Mutating a nanobody against a Capnocytophaga leucine-rich repeat protein

The target is a leucine-rich repeat domain-containing protein from Capnocytophaga.

Target sequence: MKKYVLNQERNTLLKWLDHSSNIVDMQKDTFLKDITIIGECAFLDCITLEEVILPNKLTTIKHGAFLGCQKLTKIHIPDSVTQWEFSAFLCCESLDFSTLPKRIIETKLNQTIDMPDFIERLLYERINF

Starting nanobody, numbered sequentially along the chain: QVQLQESGGGLVQAGGSLRLSCAASGSFDFIDLMGWYRQAPGKEREFVATITSGGSSIYADSVKGRFTISRDNAKNTVYLQMNSLKPEDTAVYYCAVLAFRPSSDDGNYVYWGQGTQVTVSS

Structure prediction before any mutation:
Amino acid sequence: MKKYVLNQERNTLLKWLDHSSNIVDMQKDTFLKDITIIGECAFLDCITLEEVILPNKLTTIKHGAFLGCQKLTKIHIPDSVTQWEFSAFLCCESLDFSTLPKRIIETKLNQTIDMPDFIERLLYERINF
Amino acid sequence: QVQLQESGGGLVQAGGSLRLSCAASGSFDFIDLMGWYRQAPGKEREFVATITSGGSSIYADSVKGRFTISRDNAKNTVYLQMNSLKPEDTAVYYCAVLAFRPSSDDGNYVYWGQGTQVTVSS
Repeated sequence: MKKYVLNQERNTLLKWLDHSSNIVDMQKDTFLKDITIIGECAFLDCITLEEVILPNKLTTIKHGAFLGCQKLTKIHIPDSVTQWEFSAFLCCESLDFSTLPKRIIETKLNQTIDMPDFIERLLYERINF
Repeated sequence: QVQLQESGGGLVQAGGSLRLSCAASGSFDFIDLMGWYRQAPGKEREFVATITSGGSSIYADSVKGRFTISRDNAKNTVYLQMNSLKPEDTAVYYCAVLAFRPSSDDGNYVYWGQGTQVTVSS
């Protein structure tokens, strides 16, 4: 069974398909270990997911990447991540945000993030009116 | 190619109710997000509500408690039940979806409906 979808360049995880997983270790997968981007809504509503180990080459975590991962408690964000949207972790009700890297926590403290505004921006920016 | 078919708009008195529907059809693997936006005359388009494929819903503060979003995944249809309507809810309401199509670099595409008018009279 196919567990995930990559883009044509194979540098972006577009979608995680195995919604029965509780631990996803991307560093142990031949292709996932080399991706640089977690795509928009890639882990949307992965409600059994408790832990994610992100690949060491990752640079970017896009909008809604972990939206609705209600059981997610452990995520290791490597130092290589330089582009991210805090909205990636919205509705992660079990995630203790104090365990995230200080640089990510400091961004949240300096910004007001509203879930409706995030979703509107995600949808709106994909299509011009 | 995704087509959106909206229905349910109209004229209603303040305090009344309306139910909007939007059915998605066409070529896609999943629809990740389905939602509603609105635009009143002279104002920017604003978010109303969205619902994920797993049933998580998010509402604008101005509609919480009055509007309920739901979806039928088998029919690829999203609904907006609008109760206790106010004149301030008068707007064109747009259905929007985020559809997953793995043949692209992003995988996700946004599609918009043509809009349906909701008019709430005092």

All structures and outcomes here are computed rather than measured, and real binding may differ.

Round 1 mutates Val110 to Ala in CDR3, and predicted binding is essentially unchanged. Valine rests against the target's Leu123, and the smaller alanine keeps that contact while adding Arg126. The starting design remains the current lead.

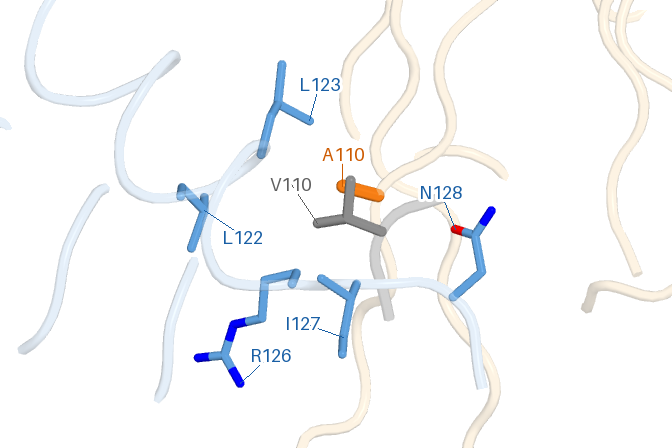
Val110 to Ala near target Leu123 and Arg126, with the old side chain gray, the new one orange and target residues blue. Dashes in these pictures mark polar contacts in a single prediction; a bond that most other predictions lack is treated as absent in the text.

Round 2 combines Asp32 to Pro in CDR1 with Asp105 to Val in CDR3. We'd expect much weaker binding, and no reliable pose emerges. Asp32 had formed a salt bridge with the target's Lys15 and touched Leu44, whereas Asp105 only grazed the target. Proline cannot make that bridge, a plausible cost, though the two mutations are not separated.

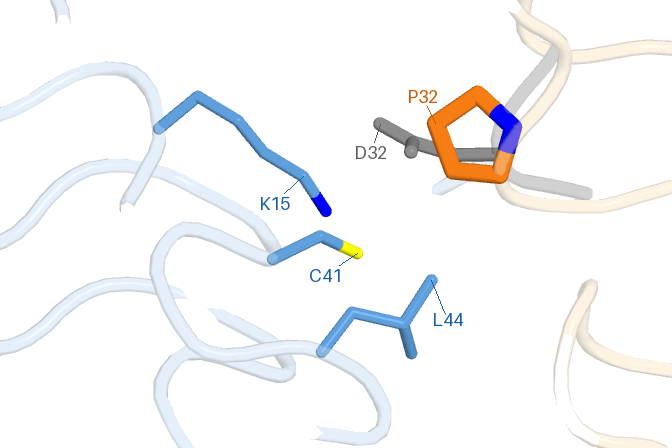
Asp32 to Pro, with target Lys15, Cys41 and Leu44.

Round 3 pairs Ser53 to Pro in CDR2 with Asp106 to Glu in CDR3, and predicted binding is enhanced. Serine only brushed the target's Asp45, while proline sets its nonpolar ring against Leu44. Position 106 stays marginal. The pose also shifts, bringing binder Ser56 against target Cys91. The added packing may explain the gain, but credit belongs to the pair, and both are carried forward.

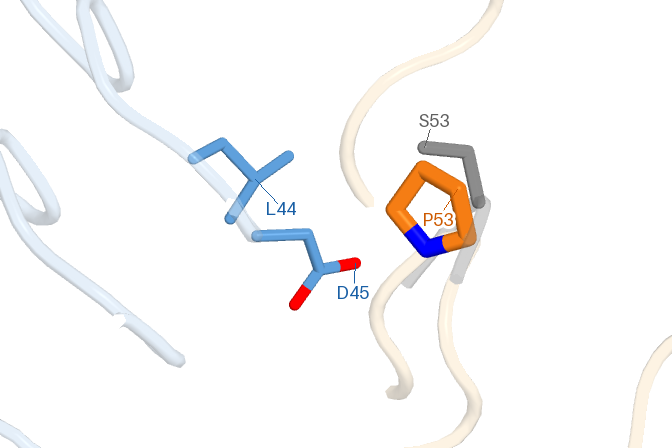
Ser53 to Pro, with target Leu44 and Asp45.

In round 4, Phe100 to Leu in CDR3 is a large predicted loss. The phenyl ring spans the target's strand residues Val5, Leu14 and Lys15, while leucine, in a shifted pose, scarcely reaches Lys15. Binder Asp32 gains a contact with Cys41, but a smaller hydrophobic side chain seems a poor substitute for the ring.

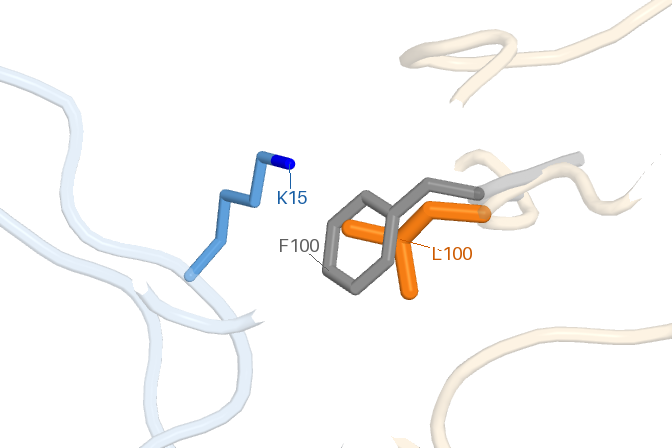
Phe100 to Leu near target Lys15, with the old binder laid onto the new pose.

Round 5 brings Pro53 to Ile together with Gly107 to Leu in CDR3. According to the prediction, the binder becomes far worse at holding the target. Ile53 trades packing on the target's Leu44 for a backbone hydrogen bond to Asp45, and Leu107 reaches Val5 and Leu14. But the pose moves, and binder Leu33, Ser56 and Ile58 lose their contacts with Cys41, Cys91 and Leu90, respectively. New local contacts can come at a price elsewhere.

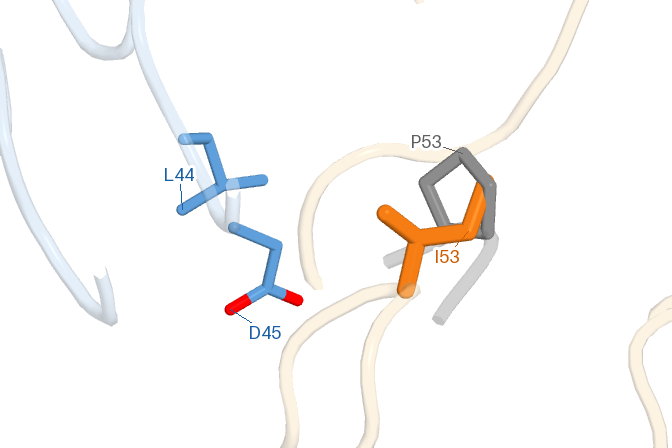
Pro53 to Ile, with target Leu44 and Asp45.

Round 6 tests Ser56 to Asn in CDR2 with Phe100 to Asp, and modelled binding is impaired. Asn56 keeps the target's Cys91 and adds hydrogen bonds to Asp45 and Gln70. Asp100 forms a salt bridge with Lys15, and the pose shifts. These polar gains may not repay the ring's lost packing, although neither mutation is tested alone.

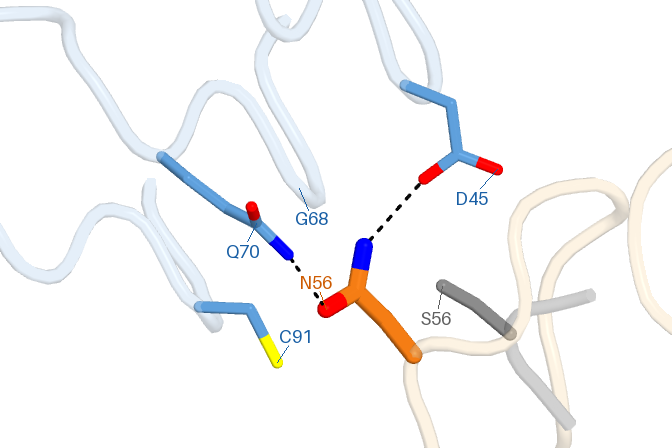
Ser56 to Asn, with target Asp45, Gly68, Gln70 and Cys91.

Round 7 changes Phe30 to Tyr in CDR1, and we'd expect binding on par with the current lead's. Either ring lies against the target's Lys15, so the hydroxyl appears tolerated. Binder Ile58 also picks up Cys91, but the mutation is not kept.

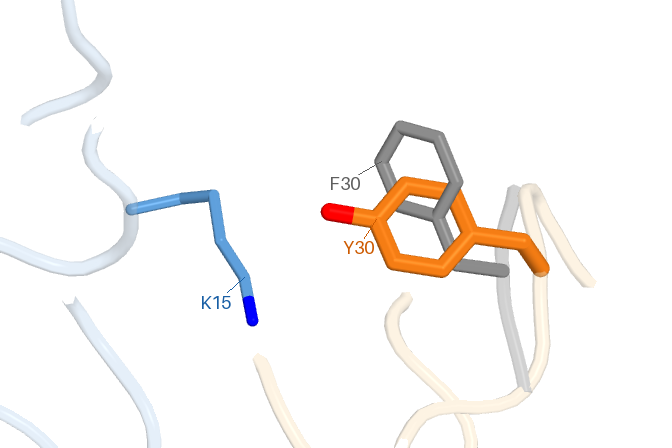
Phe30 to Tyr near target Lys15, with the old binder laid onto the new pose.

Round 8 makes two CDR2 mutations, Ser56 to Asp and Ile58 to Val. Predicted binding is sharply diminished, with no dependable pose. The original residues sit against the target's Cys91 and Leu90, respectively. A negative charge near target Asp45 could be repelled, and valine shortens a hydrophobic contact. Either or both could be responsible.

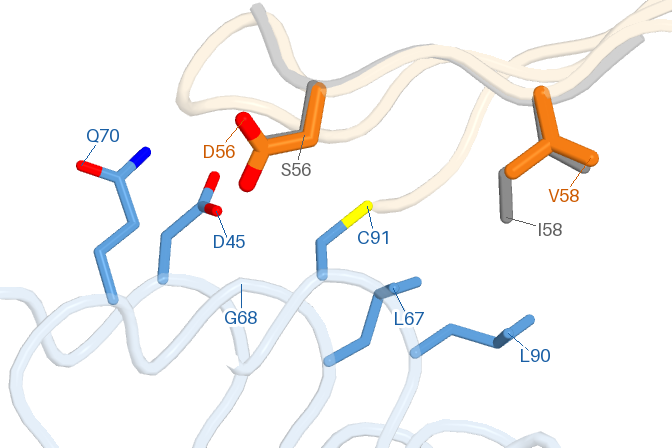
Ser56 to Asp and Ile58 to Val laid onto the earlier pose, with target Asp45, Leu67, Gly68, Gln70, Leu90 and Cys91.

In round 9, Leu33 to Trp in CDR1 is a major computed loss. Leucine nestles against the target's Cys41 and Leu67, and the model cannot place the tryptophan variant with confidence. Its double ring may be too bulky for this spot.

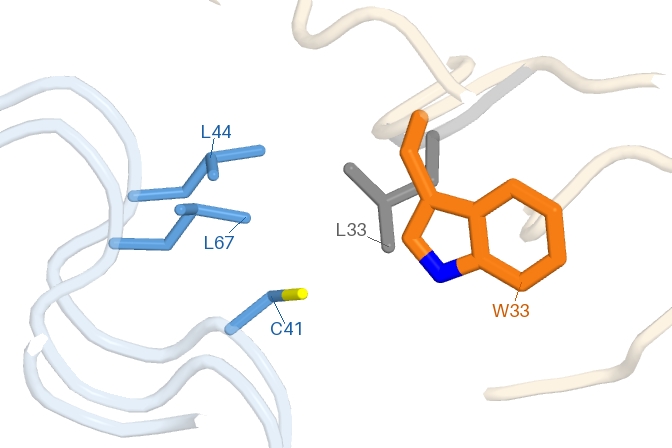
Leu33 to Trp laid onto the earlier pose, with target Cys41, Leu44 and Leu67.

Round 10 mutates Leu33 to Pro, which is predicted to hold the target far less well. Again there is no trustworthy pose. Proline has less reach and constrains the backbone. Together with the tryptophan result, this suggests that the site needs leucine's shape as well as its nonpolar character.

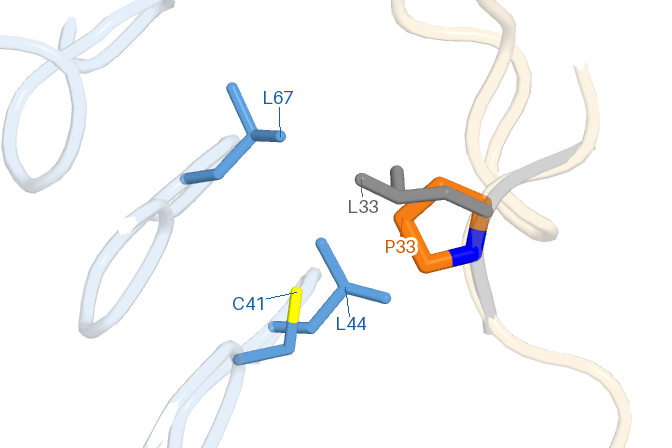
Leu33 to Pro laid onto the earlier pose, with target Cys41, Leu44 and Leu67.

Round 11 combines Pro53 to Asn with Phe100 to Trp, and modelled binding is severely impaired. In the shifted pose, Asn53 leaves the target's Leu44 and only skims Asp45. Trp100 retains Leu14 and Lys15 but misses Val5. Both positions give up hydrophobic packing, and their shares of the loss are unknown.

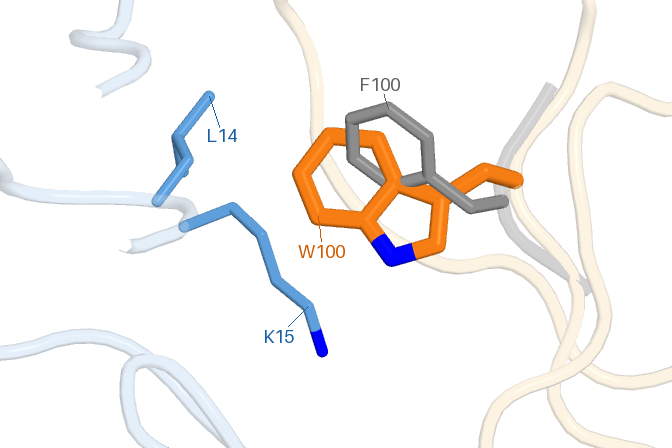
Phe100 to Trp near target Leu14 and Lys15, with the old binder laid onto the new pose.

Round 12 changes Asp105 to Asn, and we'd expect about the same binding. In the current lead, the aspartate hydrogen-bonds to the backbone of target Gln8. Asparagine merely grazes Asn7, while the pose shifts and framework Phe47 meets target Pro116. The lost bond may be minor or offset, and the lead stands.

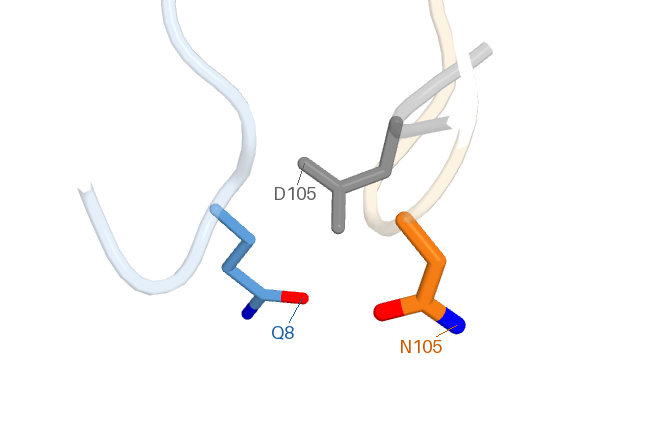
Asp105 to Asn near target Gln8, with the old binder laid onto the new pose.

Round 13 mutates Phe100 to Tyr, and predicted binding is diminished. Tyrosine keeps the target's Lys15 but loses Val5 and Leu14, perhaps because its hydroxyl suits that nonpolar surface poorly. The swap tolerated at position 30 is costly here.

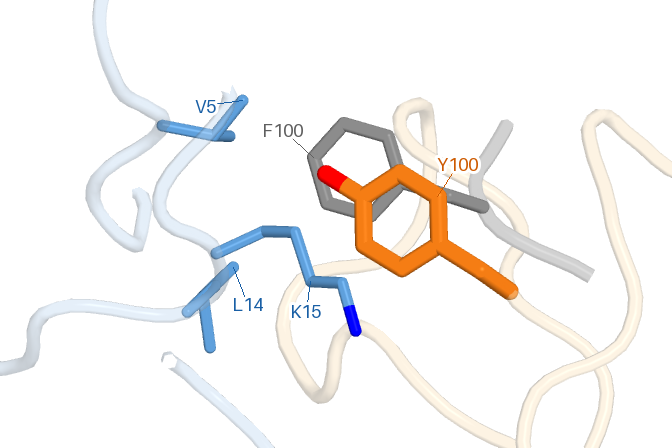
Phe100 to Tyr, with target Val5, Leu14 and Lys15.

Round 14 pairs Gly54 to Ala in CDR2 with Leu98 to Lys in CDR3, a predicted gain for binding. Ala54 preserves the backbone hydrogen bond to the target's Asp45 and adds packing on it. Leu98 had hardly reached Glu40 and Cys41, whereas lysine forms a salt bridge with Glu40 and touches Phe129. The pose shifts, and binder Ile58 gains Cys91. Both mutations plausibly help, though neither is isolated, and both join the current lead.

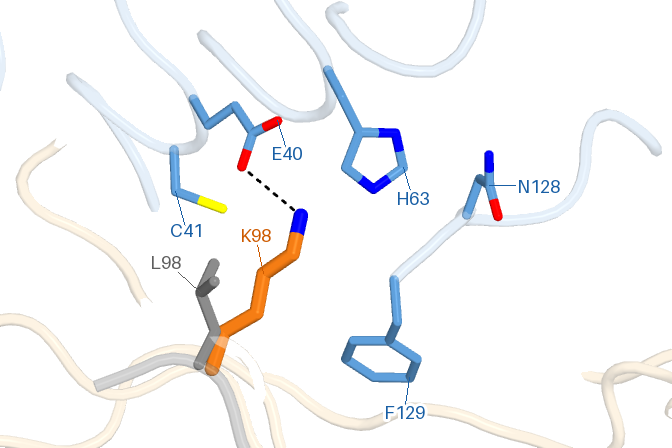
Leu98 to Lys, with target Glu40, Cys41, His63, Asn128 and Phe129.

Round 15 tries Asp105 to Asn on this new lead, and the prediction is no better or worse. This time asparagine keeps the hydrogen bond to the backbone of target Gln8, which suggests that the charge is dispensable. Asp105 stays.

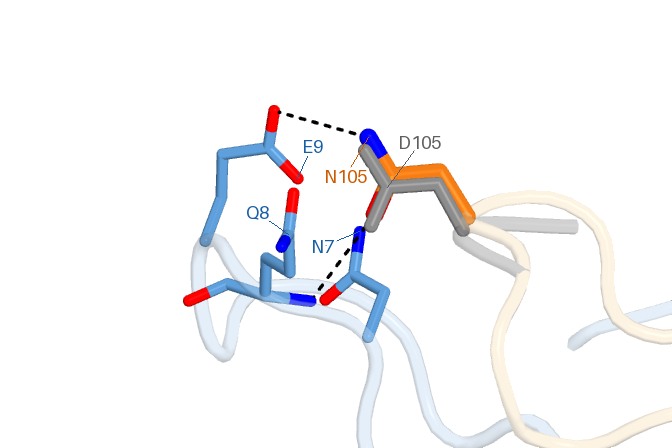
Asp105 to Asn, with target Asn7, Gln8 and Glu9.

Round 16 mutates Pro102 to Glu in CDR3, and modelled binding is improved. Proline made only glancing contact with the target's Val5. Glutamate packs against it and reaches Lys2 to form a salt bridge. Its length and charge seem to suit both neighbors, and this variant becomes the current lead.

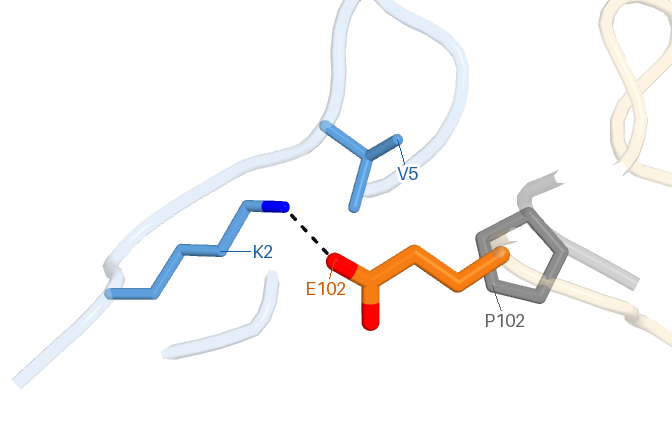
Pro102 to Glu near target Lys2 and Val5, with the old binder laid onto the new pose.

Round 17 combines Ser104 to Arg and Tyr109 to Phe, both in CDR3, and we'd expect little change in binding. Ser104 only brushed the target's Leu14, and arginine finds no lasting partner. Neither ring at 109 engages the target consistently. Binder Phe30 gains a contact with Leu17, but neither mutation is kept.

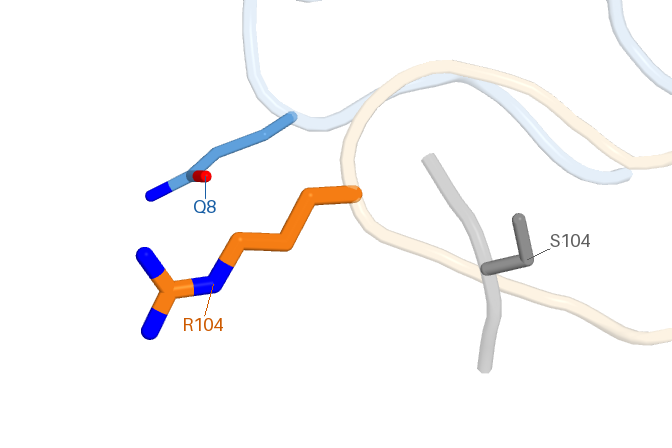
Ser104 to Arg near target Gln8, with the old binder laid onto the new pose.

The best design overall comes from round 16 and carries Ser53 to Pro, Gly54 to Ala, Leu98 to Lys, Pro102 to Glu and Asp106 to Glu. It is predicted to bind far better than the start, with a confidently modelled interface.

Final sequence: QVQLQESGGGLVQAGGSLRLSCAASGSFDFIDLMGWYRQAPGKEREFVATITPAGSSIYADSVKGRFTISRDNAKNTVYLQMNSLKPEDTAVYYCAVKAFRESSDEGNYVYWGQGTQVTVSS

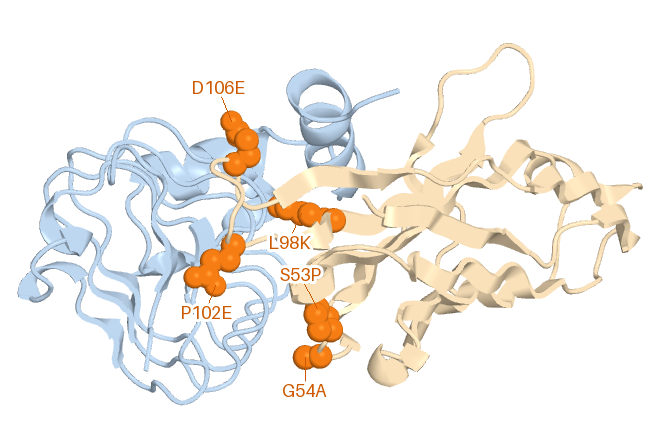
The final complex, with the target pale blue, the binder pale orange and side chains that differ from the start as orange spheres.

Against this target, the predictions favor closely fitted nonpolar side chains supported by complementary charges. Binder Phe100 covers the target's Val5, Leu14 and Lys15, and every replacement tried loses at least Val5. Binder Leu33 fits against Cys41, Leu44 and Leu67. In CDR2, Thr52, Pro53 and Ala54 supply compact packing and hydrogen bonds around the target's Leu44 and Asp45. Small, neutral Ser56 meets Gln70 and Cys91, and hydrophobic Ile58 covers Leu90 and Cys91.

The favored charges are acidic residues at binder positions 32 and 102, facing the target's Lys15 and Lys2, and a lysine at 98, facing Glu40. There is latitude for Phe or Tyr at 30, Asp or Asn at 105, and changes at 104, 109 and 110. The predictions argue against replacing Phe100 or putting tryptophan or proline at 33. With less certainty, since these changes came in pairs, they also discourage removing Asp32 or Pro53, enlarging Gly107, shortening Ile58 or placing an acid at 56.